# Mutating a nanobody against ribosomal protein uS5

The target is eukaryotic uS5, a protein of the small ribosomal subunit. The starting nanobody is modelled against a site where an acidic stretch of strand lies beside a helix carrying hydrophobic residues and an arginine.

Target sequence: MAERGGFGRGRGGAGGRGRRGPRRGGKKEEDKEWVPVTKLGRLVKDGKIKSMEEIYLFSLPVKEFQIIDLFLPALKDEVMKIMPVQKQTSAGQRTRFKAFVAVGDFDGHVGLGIKCAKEVATAIRGAIISAKLSIVPVRRGYWGSHIAEPHTVPCKVSGKSGSVMCRLIPAPRGTGIVAAPASKRMLQMAGIQDCYTQSKGCTATQGNFLKATMAALAKTYQFQSPDLWNVIAPGLTPYDEHSSWLAIAAKKAANY

Starting nanobody: QVQLVESGGGLVQTGGSLRLSCAASGRTSGIKAMGWFRQAPGKEREFVSSIIWSVGEPFYANSVKGRFTISRDNAKNTVYLQMNSLKAEDTAVYYCAAAGSLLYIDSPPGGYIYWGQGTQVTVSS

Backbone model:
């Protein structure tokens, strides 16, 4: 009786049924086993795809955020902004909430998610999921000497959203990130240590400013380099390579 | 790696007020929300209130809306719960908790992985 009388633990729940046992406290979603609903999810869960690089190499669409969580367990979320918005309805105005969330591992992966919902908590959860599904790799480089780890953007890159443009410029070690607070935080979450920025357009439109920064970061891998040239000779896509296994897995999922 | 210490509990008359404090120490940079839960004798632990660390957005259980106010001091890594118009039903052990992710912010206690030892609040008539 007193052995585990603590919160969220207990022998009475050993059956492990339904949604979850209350004895686990705070682990509601983590108690549920992920059941993939896409080909990519099934391949990832079975271990047939081993890295985010394989997904990027074949440009496979990621539609289940659990794929991201499996490969990038160090991601951290951060609410960037919550703004009330008014929605005109036949019954009058209704307040909804728009949440902007960034996710990043501070080491080469960053995402931005935006969600509008009736409740703030719902908007935040949706924005986190959206941010994870938008994760892009961020390539880092050097301003000068190729010593220690890459620390800045590899070249000048620009991103645009609406009338807002954000340009990222390589900077020497020790410069830090010279940017508006929201862009600075996003660059930090991407793993950029040193960077100059330039912007044009209405920077008071913070949503477009974040999107422009995200677009610029995504372009760091669009620049071709010698190391990318050596990777561009892939074999069969994972879907083709495992096509017979996928057919069997799809039949099992359809049967429950 | 994160320690949470509550204070401010005690005995108070119906209609009175108390202010709870919870200070976080250790590796606090990963805290995304802090909040309060309570457990009355013979009942399950229930959500009371929480606040998002980066933007200060508060959340309240329906049973405490209008009576309780949550706030935070980022410089001191401390969250406060001002409890006004206390009722006998508010008698419980109050626990401070911290979340490392906001993914489950709409379904507490999801995401709350650090917990304090609790402080007793007793409301007498």
């Amino acid at each position: 009786m007193a052995e585990r009388g603590g919160f969220g633990r207990g022998r009475g729940g050993a059956g492990g049924r339904g949604r979850r046992g209350p004895r686990r406290g705070g682990k509601k979603e983590e108690d549920k086993e992920w059941v993939p609903v896409t080909k990519l999810g099934r391949l990832v869960k079975d271990g047939k795809i081993k890295s985010m690089e394989e997904i990027y190499l074949f440009s496979l669409p990621v539609k289940e955020f659990q794929i991201i969580d499996l490969f990038l367990p160090a991601l951290k979320d951060e609410v960037m902004k919550i703004m009330p918005v008014q929605k005109q309805t036949s019954a009058g105005q209704r307040t909804r909430f728009k949440a902007f969330v960034a996710v990043g591992d501070f080491d080469g992966h960053v995402g931005l998610g935006i969600k509008c919902a009736k409740e703030v908590a719902t908007a935040i959860r949706g924005a986190i999921i959206s941010a994870k599904l938008s994760i892009v790799p961020v390539r880092r480089g050097y301003w000068g000497s190729h010593i220690a780890e890459p620390h800045t953007v590899p070249c000048k890159v620009s991103g645009k959203s609406g009338s807002v443009m954000c340009r990222l410029i390589p900077a020497p070690r020790g410069t830090g990130i010279v940017a508006a607070p929201a862009s600075k935080r996003m660059l930090q979450m991407a793993g950029i240590q040193d960077c100059y920025t330039q912007s044009k357009g209405c920077t008071a439109t913070q949503g477009n400013f974040l999107k422009a920064t995200m677009a610029a970061l995504a372009k760091t891998y669009q620049f071709q380099s010698p190391d990318l040239w050596n990777v561009i000779a892939p074999g069969l896509t994972p879907y083709d390579e495992h096509s017979s296994w996928l057919a069997i897995a799809a039949k099992k999922a359809a049967n429950y | 790696q994160v320690q949470l210490v509550e204070s401010g509990g005690g005995l108070v008359q119906t209609g009175g007020s108390l202010r709870l404090s919870c200070a976080a120490s250790g590796r606090t940079s990963g805290i995304k929300a802090m909040g309060w839960f309570r457990q009355a004798p013979g009942k399950e632990r229930e959500f009371v209130s929480s606040i998002i660390w980066s933007v200060g957005e508060p959340f309240y259980a329906n049973s405490v809306k209008g009576r309780f106010t949550i706030s935070r001091d980022n410089a001191k890594n401390t969250v406060y719960l001002q409890m006004n118009s206390l009722k006998a039903e508010d008698t419980a052990v109050y626990y401070c908790a911290a979340a490392g992710s906001l993914l489950y912010i709409d379904s507490p206690p999801g995401g709350y992985i650090y917990w304090g030892q609790g402080t007793q609040v007793t409301v007498s008539s």

All structures and binding effects here are computed rather than measured, so they may be mistaken. Numbering runs sequentially along each chain and follows no antibody scheme.

At the start, the binder's K32 in CDR1 forms a salt bridge with target E78. CDR2 covers target V79, I82, V120 and A121, while CDR3 hydrogen-bonds to D77 and lies along the helix from A121 to I129. Every mutation is in the binder, and each variant is compared with the template, the best design so far.

## E57V/Y104N

E57V/Y104N sharply reduces predicted binding. In the template, CDR2's E57 rests against target I82 and V120, and CDR3's Y104 only grazes E30 and R125. The variant cannot be placed reliably. Both side chains shrink, but either could be responsible.

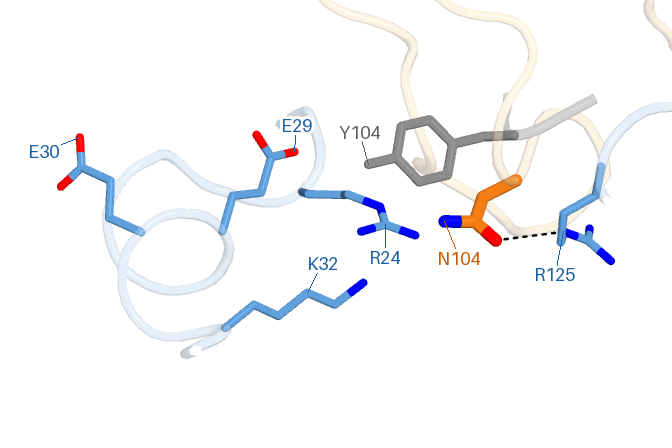
Y104N near target E30 and R125, with the old side chain in gray, the new one in orange and target residues in blue. Each close-up shows one of several predicted models, with close polar atoms joined by dashes; the description keeps to bonds found in a majority of the models.

## V55I/L103Y/S107G

V55I/L103Y/S107G is predicted to bind better and becomes the template. The pose changes, and position 55 in CDR2 trades target V79 for I82. In CDR3, Y103 keeps the leucine's contacts with R125, I128 and I129, though it gives up F65 and a backbone hydrogen bond to R125. Position 107 has no lasting contact either way.

An aromatic ring plausibly suits this patch, since it can cover both isoleucines and the flat end of an arginine. Its contribution isn't isolated, though.

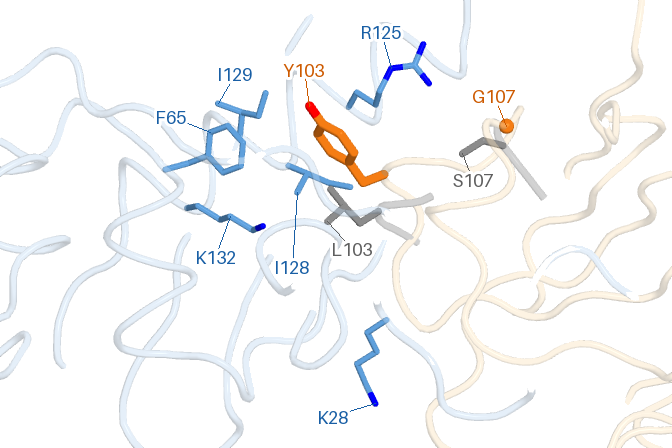
L103Y and S107G with target F65, R125, I128 and I129.

## I52M/Y103D/D106G

With I52M/Y103D/D106G, predicted binding falls steeply and no dependable pose emerges. The template's I52 only brushes target I124, while D106 touches A121 and forms a salt bridge with R125. My main suspect is Y103D, which replaces the ring over I128 and I129 with a short, charged group that is costly to bury.

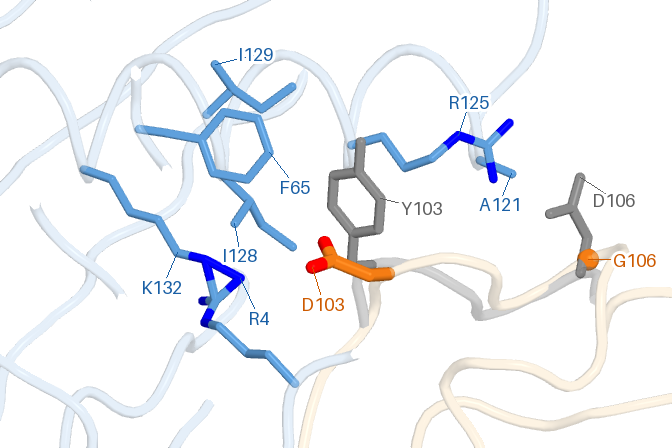
Y103D and D106G, laid onto the template's pose, near target A121, R125, I128 and I129.

## G100D/S101R/D106Q

G100D/S101R/D106Q is predicted to bind far worse. In the template, G100 just reaches target D77, S101 hydrogen-bonds to it, and D106 pairs with R125. The variant has no trustworthy pose. Arginine complements D77 in charge, but it may be too long to replace serine's close hydrogen bond.

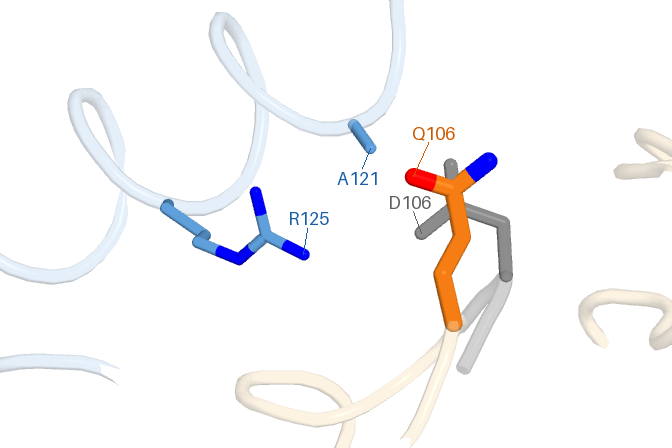
D106Q beside target A121 and R125.

## F59L/D106Q/G110Q

Predicted binding is greatly reduced by F59L/D106Q/G110Q. In a shifted pose, L59 in CDR2 keeps target V120 but loses A121. Q106 retains A121 without the salt bridge to R125, and Q110 grazes E30. New contacts from the binder's I52 and S54 to the target strand don't compensate. Leucine may cover the helix less well than phenylalanine, although the other mutations could also contribute.

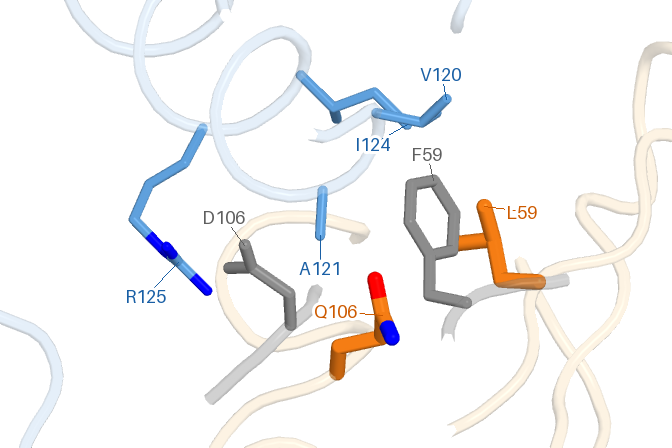
D106Q and F59L with target V120, A121, I124 and R125.

## Y103W/D106N/I113T

Y103W/D106N/I113T also does much worse in predicted binding, with no clear placement on the target. Tryptophan may be too bulky where Y103 meets target R125, I128 and I129. N106 also removes the charge that paired with R125, whereas I113 has no persistent contact to lose.

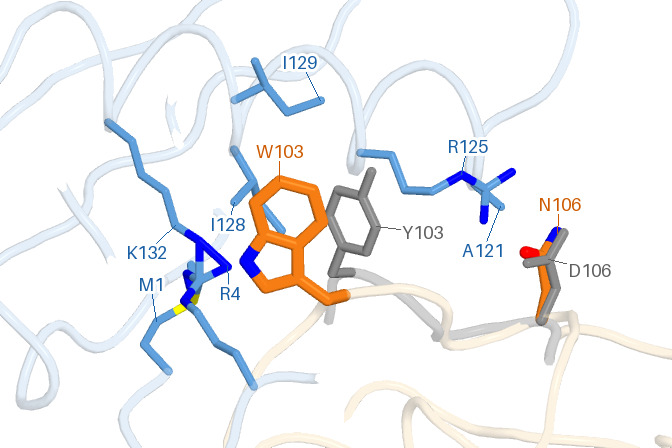
Y103W and D106N, overlaid on the template's pose, with target A121, R125, I128 and I129.

## G100R/L102S

For G100R/L102S, predicted binding is improved, making it the new template. S102 gives up the leucine's contact with target V79 but keeps the backbone hydrogen bond to D77 and adds one from its side chain. A small hydroxyl is a natural partner for that carboxylate, which may explain the gain. R100, which replaces a glycine grazing D77, sits near target K76, a seemingly unfavorable pairing of like charges.

As the pose shifts, the binder's K32, I52 and S54 gain contacts with target D77, V79 and E78, respectively, and Y103 loses I129.

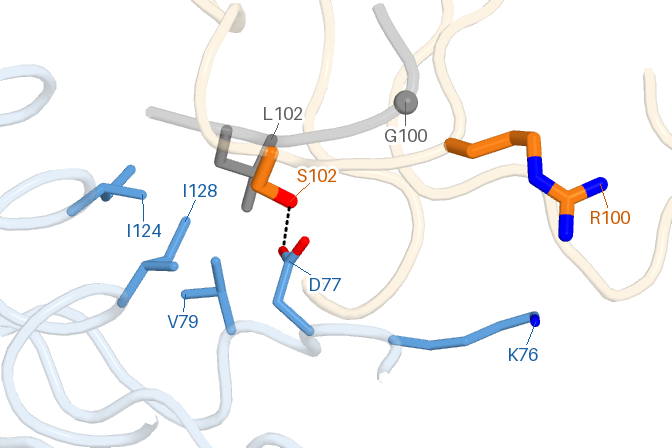
L102S and G100R with target K76, D77 and V79.

## D106T/I113D

D106T/I113D improves predicted binding and is carried forward. T106 loses the salt bridge to target R125 and only skims that residue and A121. Position 113 stays off the interface. With another shift in pose, Y103 regains I129, R100 moves away from K76, and the binder's E57 loses I82.

The gain may come from this repositioning, since the mutated residues' own contacts don't explain it. The salt bridge appears dispensable, so its loss is a weak explanation for the earlier variants at 106.

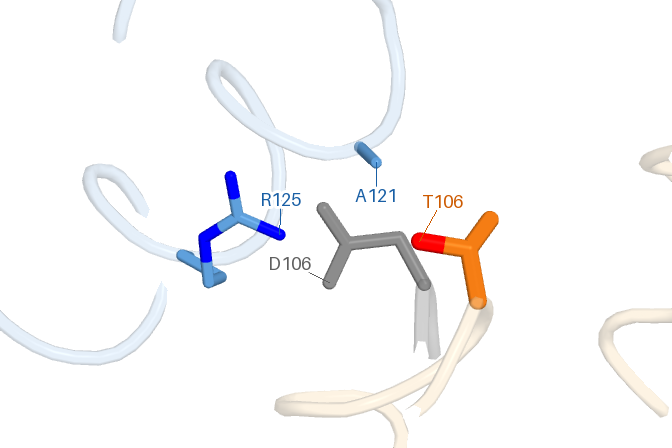
D106T next to target A121 and R125.

## S101G/G111A

S101G/G111A brings a large drop in predicted binding, and the pose becomes uncertain. Glycine removes the hydroxyl with which S101 can bond to target D77, and it may loosen CDR3. G111 has no regular target contact, but alanine there could still alter the loop's shape.

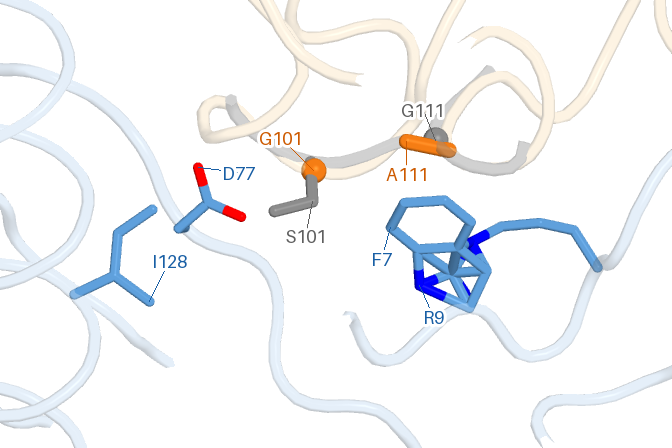
S101G and G111A, placed on the template's pose, with target F7, R9, D77 and I128.

## I55V/P109I/G110N

Predicted binding is essentially unchanged with I55V/P109I/G110N, so the template stays. V55 keeps target V79 and loses I82, while the binder's E57 picks up I82 and V120 in the shifted pose, perhaps compensating. Positions 109 and 110, previously without stable contacts, now lightly touch the target's glycine-rich N-terminal region: I109 at F7, and N110 at R19 and R20.

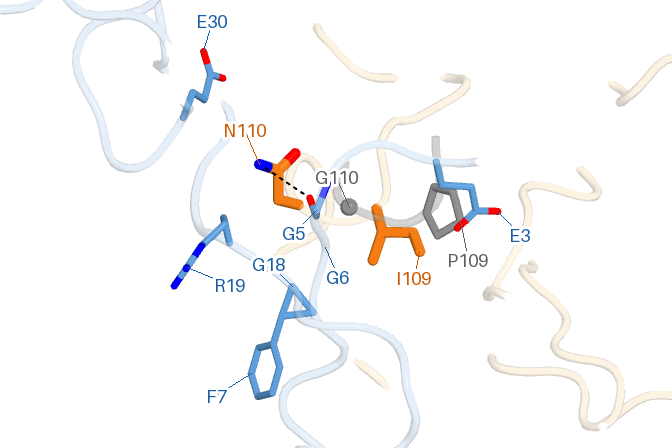
G110N and P109I near target F7, G18 and R19.

## S101E/G111V/Y114M

The S101E/G111V/Y114M variant is predicted to bind worse. It adopts a different pose, in which E101 leaves target D77, contacts P150 and forms a salt bridge with R140. V111 grazes R139, and position 114 remains out of contact. Glutamate would probably be repelled by D77, which could explain the move. A salt bridge elsewhere doesn't make up for it.

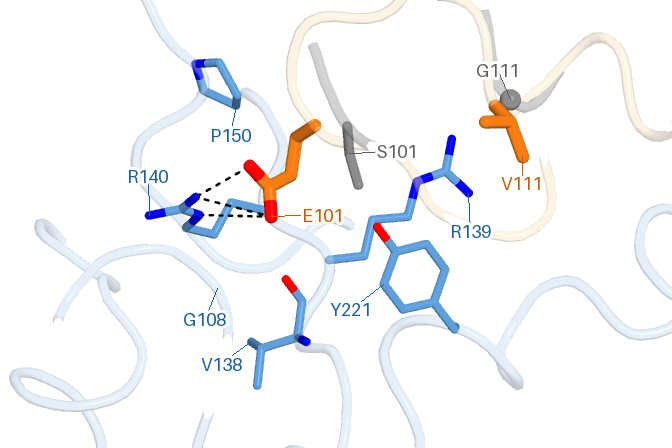
S101E and G111V near target R139, R140 and P150, with the old binder laid onto the new pose.

## I52L/S102Y/D113Q

I52L/S102Y/D113Q leaves predicted binding much reduced, without a credible pose. The template's I52 sits against target V79 and I124, where leucine's different branching may fit poorly. Tyrosine at 102 would move the hydroxyl far from where serine bonds to D77. D113 has no steady partner, making it a less obvious cause.

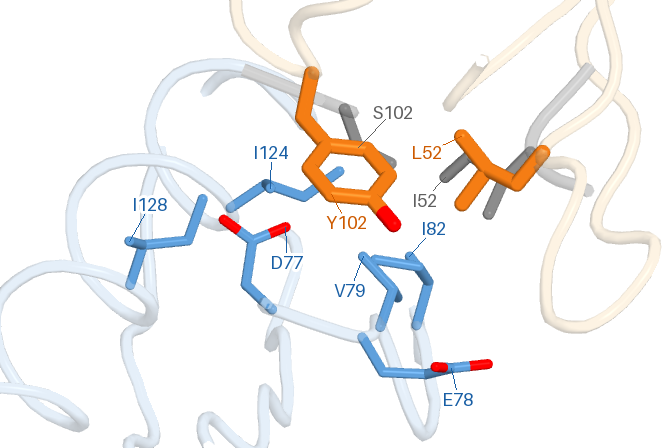
S102Y and I52L with target D77, V79 and I124.

## Y103W/Y104R

Y103W/Y104R is predicted to bind far worse, and its position on the target is unresolved. This again suggests that tryptophan fits poorly against target R125, I128 and I129. However, Y104 could be supporting the loop despite having no consistent target contact.

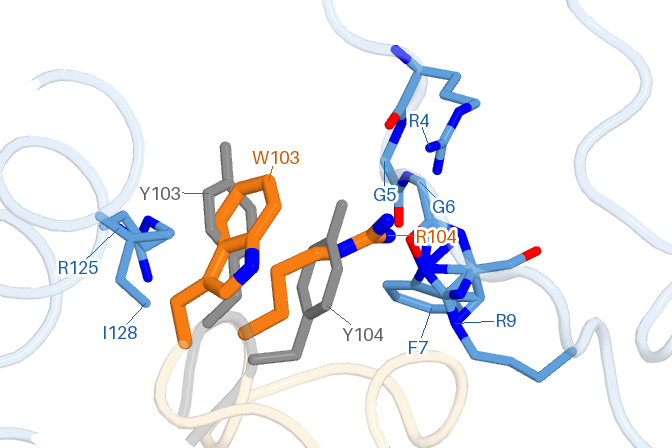
Y103W and Y104R, superimposed on the template's pose, with target F7, R125 and I128.

## I52T/I55R/Y104E

Combining I52T/I55R/Y104E cuts predicted binding heavily, and no reliable pose is found. The template's I52 and I55 together cover target V79, I82 and I124. Polar threonine and charged arginine are likely poor substitutes on that hydrophobic surface. Y104 is also replaced, as in two other poorly performing variants, so it cannot be ruled out.

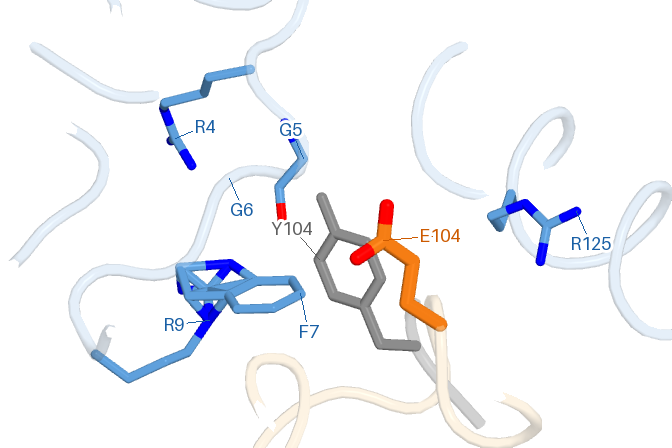
Y104E, set onto the template's pose, near target F7, R9 and R125.

## R100E/P108G

R100E/P108G makes no appreciable difference to predicted binding, and the template is kept. R100 only brushes target D77, whereas E100 forms a salt bridge with K76 as the pose shifts. Position 108 swaps a faint contact with F7 for one with G25. The new charge pair may be too exposed to water to add much, or P108G may offset it.

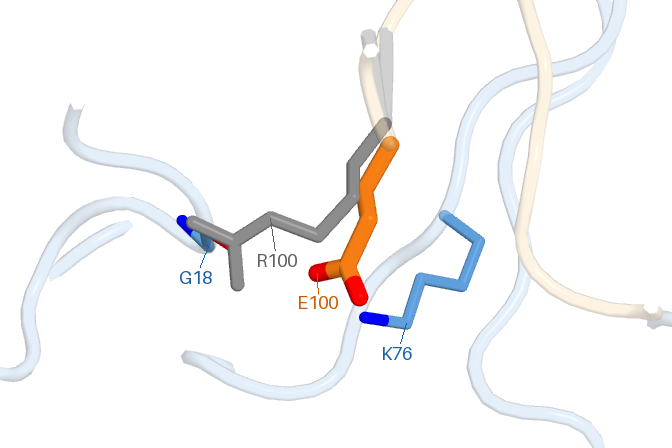
R100E with target G18 and K76.

## The resulting design

The best design overall is the template reached with D106T/I113D. It carries V55I/G100R/L102S/L103Y/D106T/S107G/I113D and is predicted to bind far better than the start, with a confidently modelled interface.

Final nanobody: QVQLVESGGGLVQTGGSLRLSCAASGRTSGIKAMGWFRQAPGKEREFVSSIIWSIGEPFYANSVKGRFTISRDNAKNTVYLQMNSLKAEDTAVYYCAAARSSYYITGPPGGYDYWGQGTQVTVSS

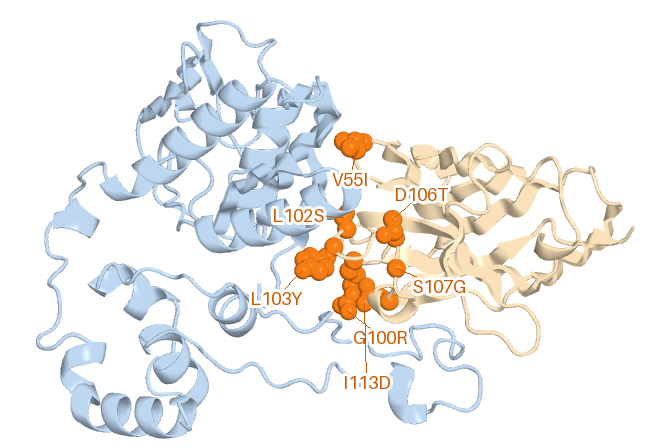
The final complex, with the target in pale blue, the binder in pale orange and side chains that differ from the start as orange spheres.

## What this target wants

No mutation was tested alone, so these preferences are inferences. Along the target strand, the predictions favor small hydrogen-bond donors facing D77, supplied by the binder's S101 and S102. Binder K32 pairs with target E78, and binder S54 bonds to the backbone of V79.

The neighboring surface favors hydrophobic cover: binder I52 on target V79 and I124, isoleucine or valine at 55 on V79, F59 on V120 and A121, and I105 on A121. Tyrosine at 103 suits target R125, I128 and I129.

The predictions argue against replacing S101, putting a bulky ring at 102, using aspartate or tryptophan at 103, or making 52 and 55 polar. Keeping Y104 is prudent. Extra salt bridges are a low priority: position 100 tolerates either charge, and the best design does without one at 106.